# Side-chain replacements in a minibinder against cutinase

Target, cutinase: MGGLRAREAVQNKAKREAVQEKAKRASSVSSITENGVTSKAACQPLTFIFARGTTEMGNMGSVVGPPVASALASLTNNQVVVQGVDYPASVEGNAELGASGGPTMASLVKQAISQCPNTTVVLGGYSQGAMVVHYAANQLSSGQVKAAVLFGDPLKAQSVGKLSSSAVKEFCAVGDPVCENGFNVMAHLTYGSDAQSAAQFLVQAAGVSS

Starting binder: STEEILKRLEEKLEKFVEENKDSKELQEFGKEFREEIDEFKKLLKESPDDEDLIQLLVDVSNIFPQFMFWKVIRVRSQ

Backbone model:
């Protein structure tokens, strides 16, 4: 009897990831590193700044960042600047509640607005990166960020800076021990399947027409 | 290798279980996660070159310390 949930979760996750991998291949190349703000890319109506999860590679990771960025690019006809937050994403950083990346994310928001005054900035964060979003948003003024999407957020019960609750979408999979007191560790790895929904929320909240 | 990843994951789980002997809920969580590790072993034996399965194991291994940290916080804060 033991392990039956793991078998089903692994098989279901692998099938969903395979479907998403085929969709990415058909639409655009995903990247674990995105530097659109720091490289001063051409201004676009939407800027997406993302903080990855614990121990993920690059500044976008692989579970949430690239799928959401790809969905945003598709929905906006590539009229989005994407930036990952360069922060350690260390195991030890979980105890700092976003402080290891929050100041960097806040600086990137300010840089994006300075470079492109007409861009709408939206945030994303996965796992520890969701706490980075909370920390950054608490350091920002009203109007600097329009919306946020958070995945497996340890601080799900807290508001995100000055954003209304309608401007924040929290994705907490059933049983995820990180954002709720659950037993299903595989739930924390499923958020890639929410990428389309998250991107649609961000585009709608930013007021960018598809 | 997947063998090294599984070994490291088992070692971290054993440390977690040892450190939390005082909590029935954390012991139960540890038992359930061990069952999932055993299922990974079975699936990898059946399909050792399944790239999706290998990537899922890598992802689990990378996130495991965060699972333990927040599970402890949630159990001990209630």
């Amino acid at each position: 009897m033991g392990g039956l949930r793991a078998r089903e979760a692994v098989q279901n996750k692998a099938k969903r990831e395979a479907v998403q991998e085929k969709a990415k291949r058909a639409s655009s190349v995903s990247s674990i590193t995105e530097n659109g703000v720091t490289s001063k890319a051409a201004c676009q109506p939407l800027t997406f700044i993302f903080a990855r999860g614990t121990t993920e590679m690059g500044n976008m990771g692989s579970v949430v960042g690239p799928p959401v960025a790809s969905a945003l690019a598709s929905l906006t006809n590539n009229q989005v600047v994407v930036q990952g937050v360069d922060y350690p994403a260390s195991v030890e950083g979980n105890a700092e509640l976003g402080a290891s990346g929050g100041p960097t994310m806040a600086s990137l928001v300010k840089q994006a607005i300075s470079q492109c005054p007409n861009t709408t900035v939206v945030l994303g964060g996965y796992s520890q990166g969701a706490m980075v979003v909370h920390y950054a948003a608490n350091q920002l003024s009203s109007g600097q960020v329009k919306a946020a999407v958070l995945f497996g957020d340890p601080l799900k019960a807290q508001s995100v800076g000055k954003l209304s609750s309608s401007a924040v979408k929290e994705f907490c999979a059933v049983g995820d021990p990180v954002c709720e007191n659950g037993f299903n560790v595989m739930a924390h790895l499923t958020y890639g399947s929410d990428a389309q929904s998250a991107a649609q929320f961000l585009v709608q909240a930013a007021g960018v027409s598809s | 290798s997947t063998e090294e990843i599984l070994k490291r994951l088992e070692e971290k789980l054993e440390k977690f279980v040892e450190e939390n002997k005082d909590s029935k809920e954390l012991q139960e969580f540890g038992k359930e996660f061990r069952e999932e590790i055993d299922e990974f072993k079975k699936l990898l034996k059946e399909s050792p070159d399944d790239e999706d399965l290998i990537q899922l194991l890598v992802d689990v291994s990378n996130i495991f310390p965060q699972f333990m940290f927040w599970k402890v916080i949630r159990v001990r804060s209630q």

All structures and binding outcomes here were computed, not measured.

## The helix 2 and helix 3 faces

The first variant changed binder phenylalanine 29 to leucine and proline 65 to methionine, and its predicted binding strength was lower than the starting design's. Phe29 had rested against target Phe183 and Val185, and Pro65 against target Val91. The variant could not be placed reliably, so its contacts offered no explanation.

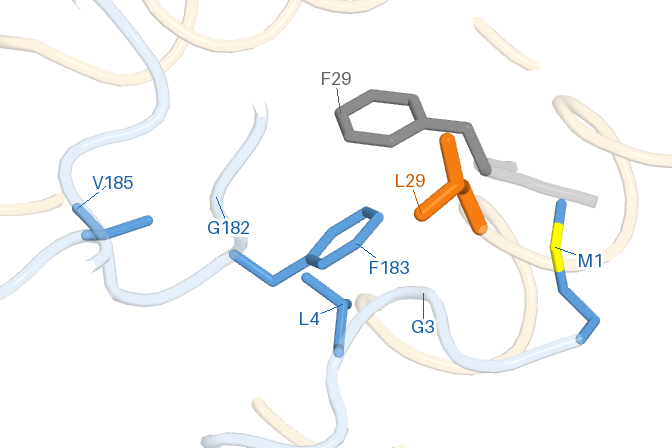
Phenylalanine 29 to leucine near target Phe183 and Val185, with the old side chain gray, the new one orange and target residues blue. Each close-up shows one of several predicted models, with close polar atoms joined by dashes; the text follows the consensus of the predictions, so the two can differ.

Replacing glutamine 66 with tyrosine and lysine 71 with serine weakened the modelled interaction. Binder Gln66 had hydrogen-bonded to target Thr54, Asn94 and Ser127, and Lys71 to target Asn181 and the Gly182 backbone. Tyrosine may have been too bulky or serine too short, but no dependable pose emerged to check either idea.

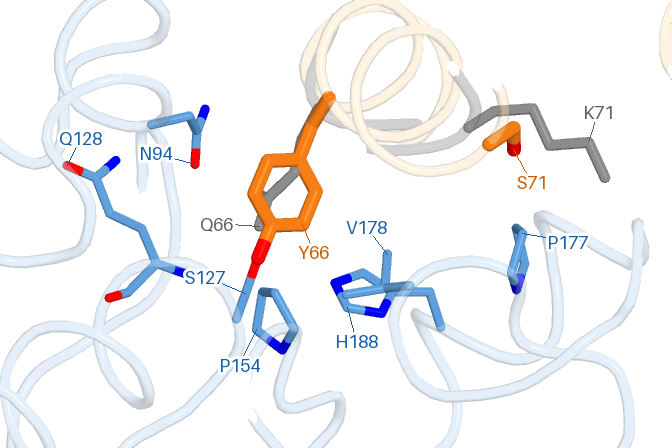
Glutamine 66 to tyrosine and lysine 71 to serine, with target Asn94, Ser127 and Val178.

With phenylalanine 33 to tyrosine and phenylalanine 69 to methionine, predicted affinity fell sharply. Binder Phe33 had contacted target Val185, while Phe69 lay against target Asn94 and Ala95. A hydroxyl beside a nonpolar surface or the loss of a flat ring could have been costly, though the new arrangement was uncertain.

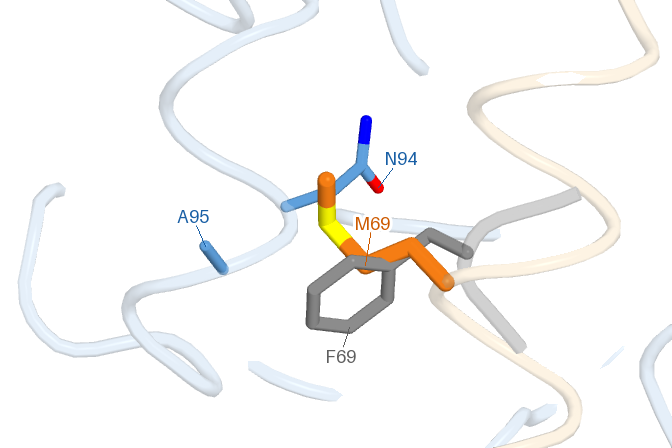
Phenylalanine 69 to methionine, beside target Asn94 and Ala95.

The variant combining glutamate 25 to phenylalanine with arginine 74 to lysine was expected to bind far less avidly than the starting design, which remained the current lead. Binder Glu25 had hydrogen-bonded to target Asn181, and Arg74 to the target backbone at Pro154, Pro177 and Val178. Without a trustworthy pose, neither replacement could be singled out.

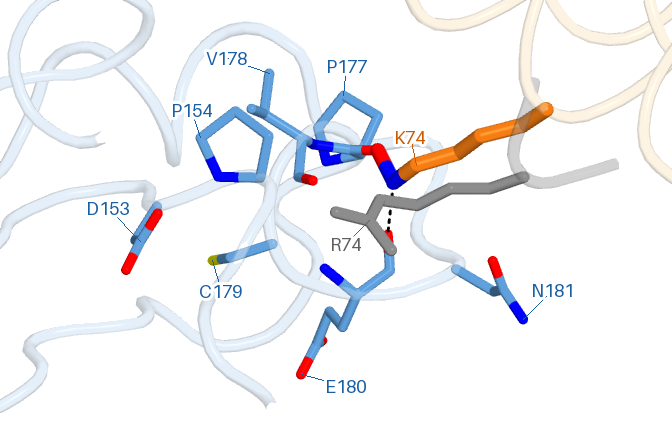
Arginine 74 to lysine, with target Pro154, Pro177 and Val178.

## Around target Ser127 and Met186

Next came phenylalanine 33 to leucine with glutamine 66 to aspartate, giving a much tighter predicted binder that became the current lead. Binder Leu33 still touched target Val185, and Asp66 kept the hydrogen bonds to target Thr54, Asn94 and Ser127, while salt bridges to target Arg5 and Arg7 disappeared elsewhere. A compact carboxylate may suit those hydrogen-bond donors, but the contacts did not explain the gain or show which replacement supplied it.

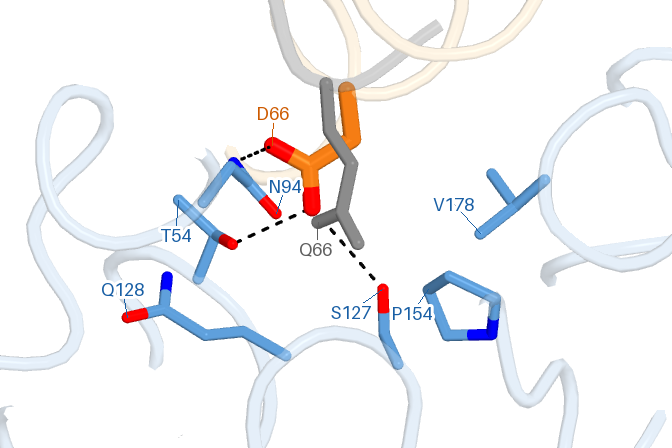
Glutamine 66 to aspartate, among target Thr54, Asn94 and Ser127.

In the model, valine 60 to phenylalanine alone greatly strengthened the interface, and it was carried forward. Both side chains contacted target Met186 and Leu189, so the larger ring probably covered the same hydrophobic patch more fully. Neighbouring binder Asp59 traded its contact with target Leu189 for a hydrogen bond to target Ser62.

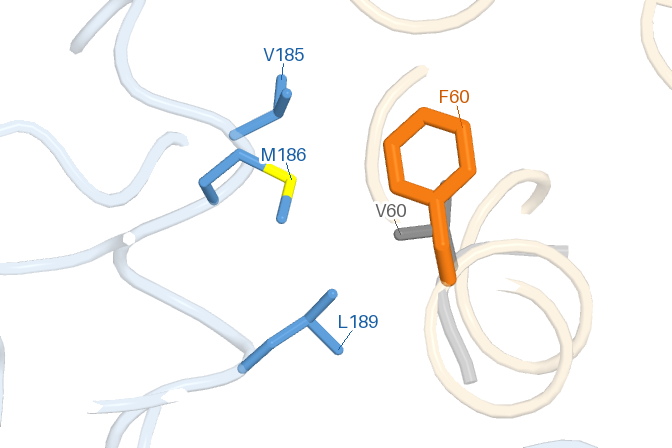
Valine 60 to phenylalanine, with target Val185, Met186 and Leu189.

## The target loops along helix 3

Predicted binding strength for tryptophan 70 to tyrosine with lysine 71 to asparagine was far below that of the current lead. Binder Tyr70 preserved the hydrogen bond to target Asn94 and the packing against Met131, Pro154 and Val178. The shorter Asn71 lost lysine's bonds to target Asn181 and Gly182 and only grazed Phe183. The binder also shifted, and its Arg74 lost the bond to target Pro154, suggesting a disturbance beyond the replaced positions.

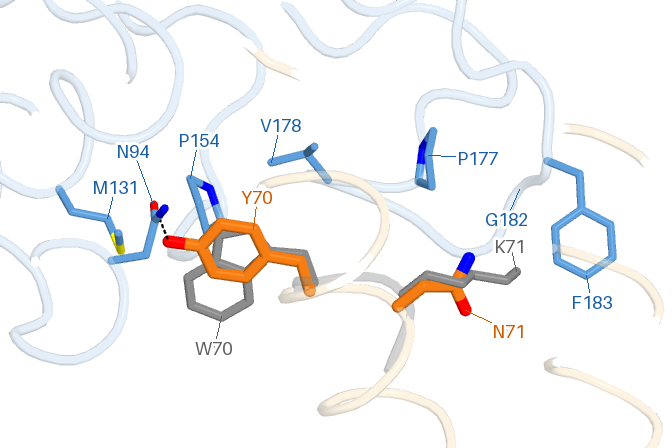
Tryptophan 70 to tyrosine and lysine 71 to asparagine, with target Asn94, Met131 and Phe183.

Aspartate 52 to glutamine with isoleucine 63 to alanine strengthened the predicted interaction, and both entered the current lead. Binder Gln52 brushed target Ala14 and Glu17, where aspartate had made no steady contact. Ile63 had pressed against target Thr54 and His188, whereas Ala63 only skimmed His188 and Leu189. Binder Gln55 gained a hydrogen bond to target Ser62, although Asn62 lost a backbone bond to target Thr55. Reduced crowding or less negative charge near target Glu17 might have helped.

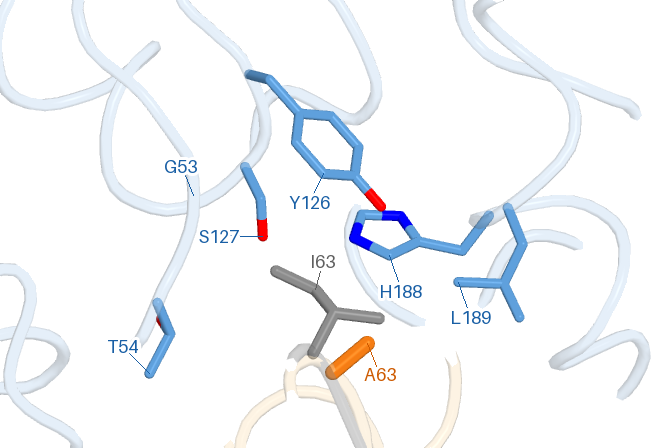
Isoleucine 63 to alanine, near target Thr54, His188 and Leu189.

Computed affinity decreased with glutamine 55 to alanine and aspartate 66 to leucine. Binder Ala55 gave up the hydrogen bond to target Ser62 and met target Lys22 in a shifted pose. Leu66 sat against target Thr54, Asn94 and Ser127 but could not bond to them as aspartate had, plausibly leaving polar groups unsatisfied. Binder Phe69 and Trp70 also lost interactions with target Asn94.

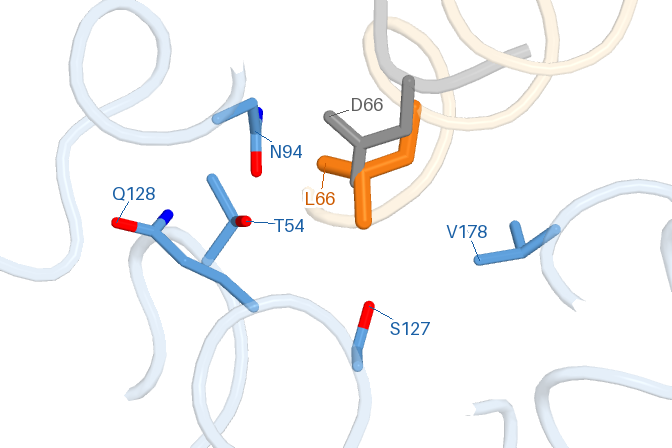
Aspartate 66 to leucine, among target Thr54, Asn94 and Ser127.

A variant carrying aspartate 66 to histidine and glutamine 78 to arginine was predicted to bind much less avidly than the current lead. Binder His66 retained hydrogen bonds to target Asn94 and Ser127 but not Thr54, and Trp70 lost its bond to target Asn94. Binder position 78 scarcely reached target Asn181 in either form, making the bulkier, probably uncharged histidine the likelier cause, though it was not tested alone.

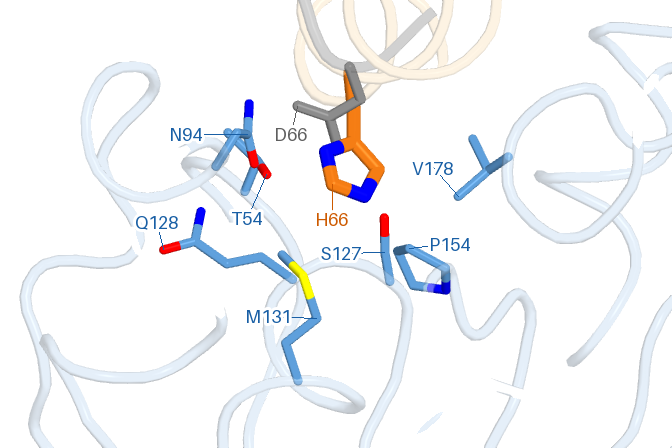
Aspartate 66 to histidine, with target Thr54, Asn94, Ser127 and Gln128.

## The target's N-terminal helix and Thr55 loop

Lysine 42 to tyrosine was evaluated with asparagine 62 to phenylalanine, and the result was a looser predicted binder. Tyr42 removed a like-charge pairing with target Arg7 and lightly touched Arg16. Binder Phe62 spread across target Thr55, Glu56 and Met57, with a backbone bond replacing asparagine's hydrogen bond to Thr55. Binder Phe67 lost contact with target Val178, which may have helped offset the added packing.

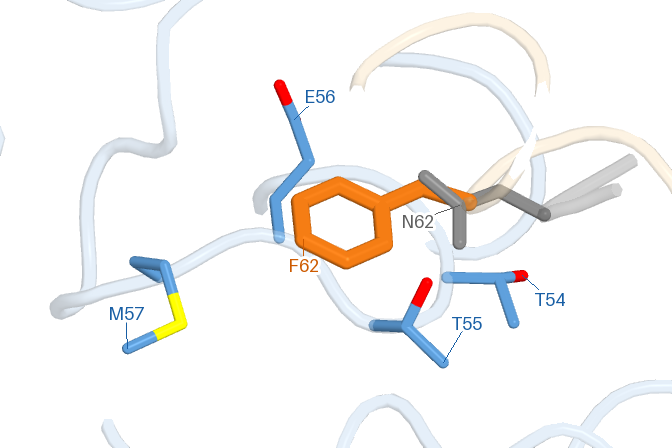
Asparagine 62 to phenylalanine, beside target Thr55, Glu56 and Met57.

According to the model, glutamate 39 to aspartate left the interface about as strong as before, and it was not adopted. Binder Glu39 had formed a salt bridge with target Arg7, whereas Asp39 paired with target Lys15. Binder Glu32 picked up target Arg7, suggesting that these charge pairings were largely interchangeable.

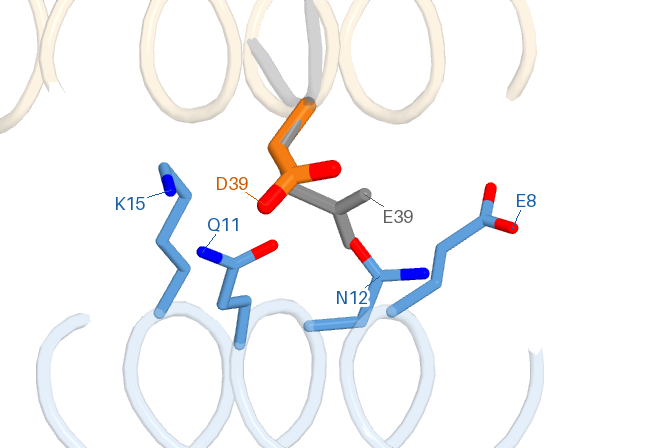
Glutamate 39 to aspartate near target Asn12 and Lys15, with the old binder laid onto the new pose.

## From target Val178 to Leu189

Predicted binding strength for leucine 56 to lysine with arginine 74 to tyrosine was roughly level with the current lead, which stayed unchanged. Binder Lys56 kept leucine's contact with target Met186 but lost Val10 and Leu189. Tyr74 retained the bond to the target backbone at Val178, but not at Pro154 or Pro177, while binder Phe67 gained contact with target Pro177. The contacts left it unclear why these losses cost so little.

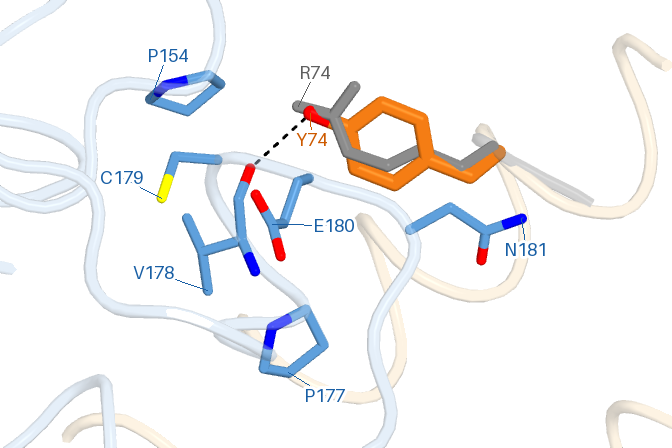
Arginine 74 to tyrosine, with target Val178, Glu180 and Asn181.

Glutamate 35 to leucine with alanine 63 to isoleucine weakened the computed interaction. Binder Leu35 stayed against target Gly2 but lost the hydrogen bond to its backbone. Ile63 again pressed on target His188, binder Asn62 regained its backbone bond to target Thr55, and Gln55 lost its bond to target Ser62. This reversal fitted a preference for alanine at position 63, although neither comparison isolated it.

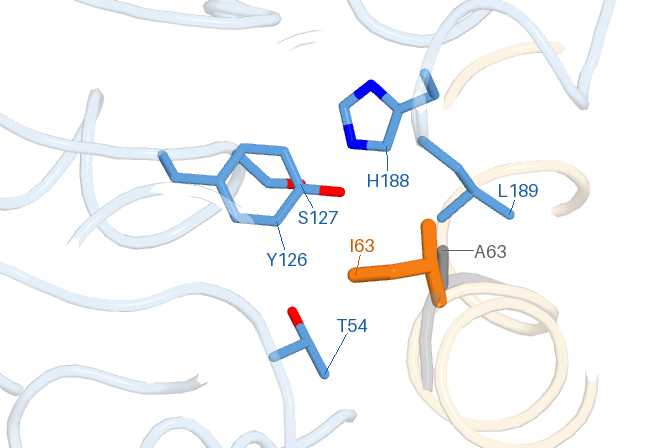
Alanine 63 to isoleucine, near target Thr54, His188 and Leu189.

Predicted affinity was about maintained with glutamate 36 to threonine, which was not carried forward. Binder Thr36 kept the contact with target Met186 but lacked glutamate's hydrogen bond to the target Ala6 backbone, implying that this bond contributed little.

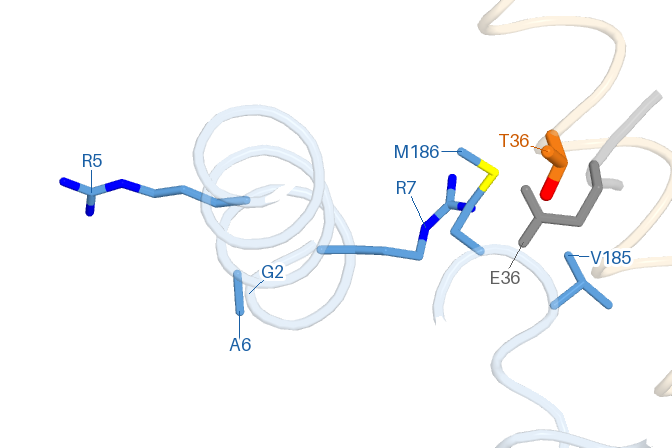
Glutamate 36 to threonine, with target Ala6 and Met186.

## The whole interface

The best design overall combined phenylalanine 33 to leucine, aspartate 52 to glutamine, valine 60 to phenylalanine, isoleucine 63 to alanine and glutamine 66 to aspartate. Its interface was modelled with confidence, and its predicted binding was far stronger than the starting design's.

Final binder: STEEILKRLEEKLEKFVEENKDSKELQEFGKELREEIDEFKKLLKESPDDEQLIQLLVDFSNAFPDFMFWKVIRVRSQ

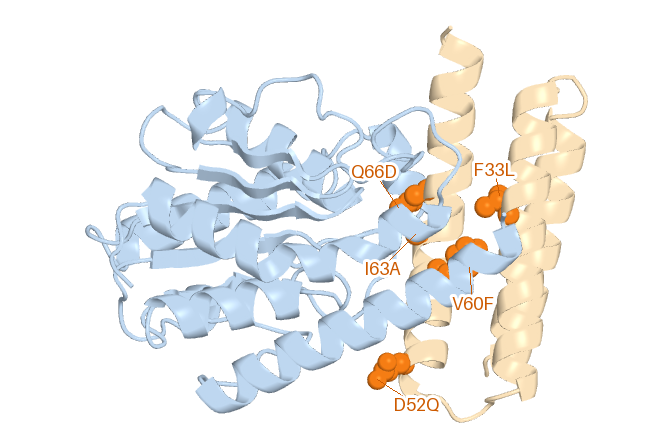
The final complex, with the target pale blue, the binder pale orange and side chains that differ from the start as orange spheres.

The predictions favored an interface carried mainly by binder helix 3. The clearest preference was for a large hydrophobic ring at position 60, against target Met186 and Leu189. Paired replacements also pointed to aspartate at 66, bonding to target Thr54, Asn94 and Ser127, and a small residue at 63 beside target His188. Leu33 and Gln52 accompanied those gains, with their own shares unresolved.

The favored binder kept Phe29, Phe67, Phe69 and Trp70 for aromatic packing, and Lys71 as a long donor reaching target Asn181 and Gly182. Its position 74 bonded to the target backbone as either arginine or tyrosine, and positions 36 and 39 tolerated shorter polar side chains. On the evidence of paired replacements only, the predictions argued against tyrosine, leucine or histidine at binder position 66, short side chains at 71, and added bulk at 62 or 63.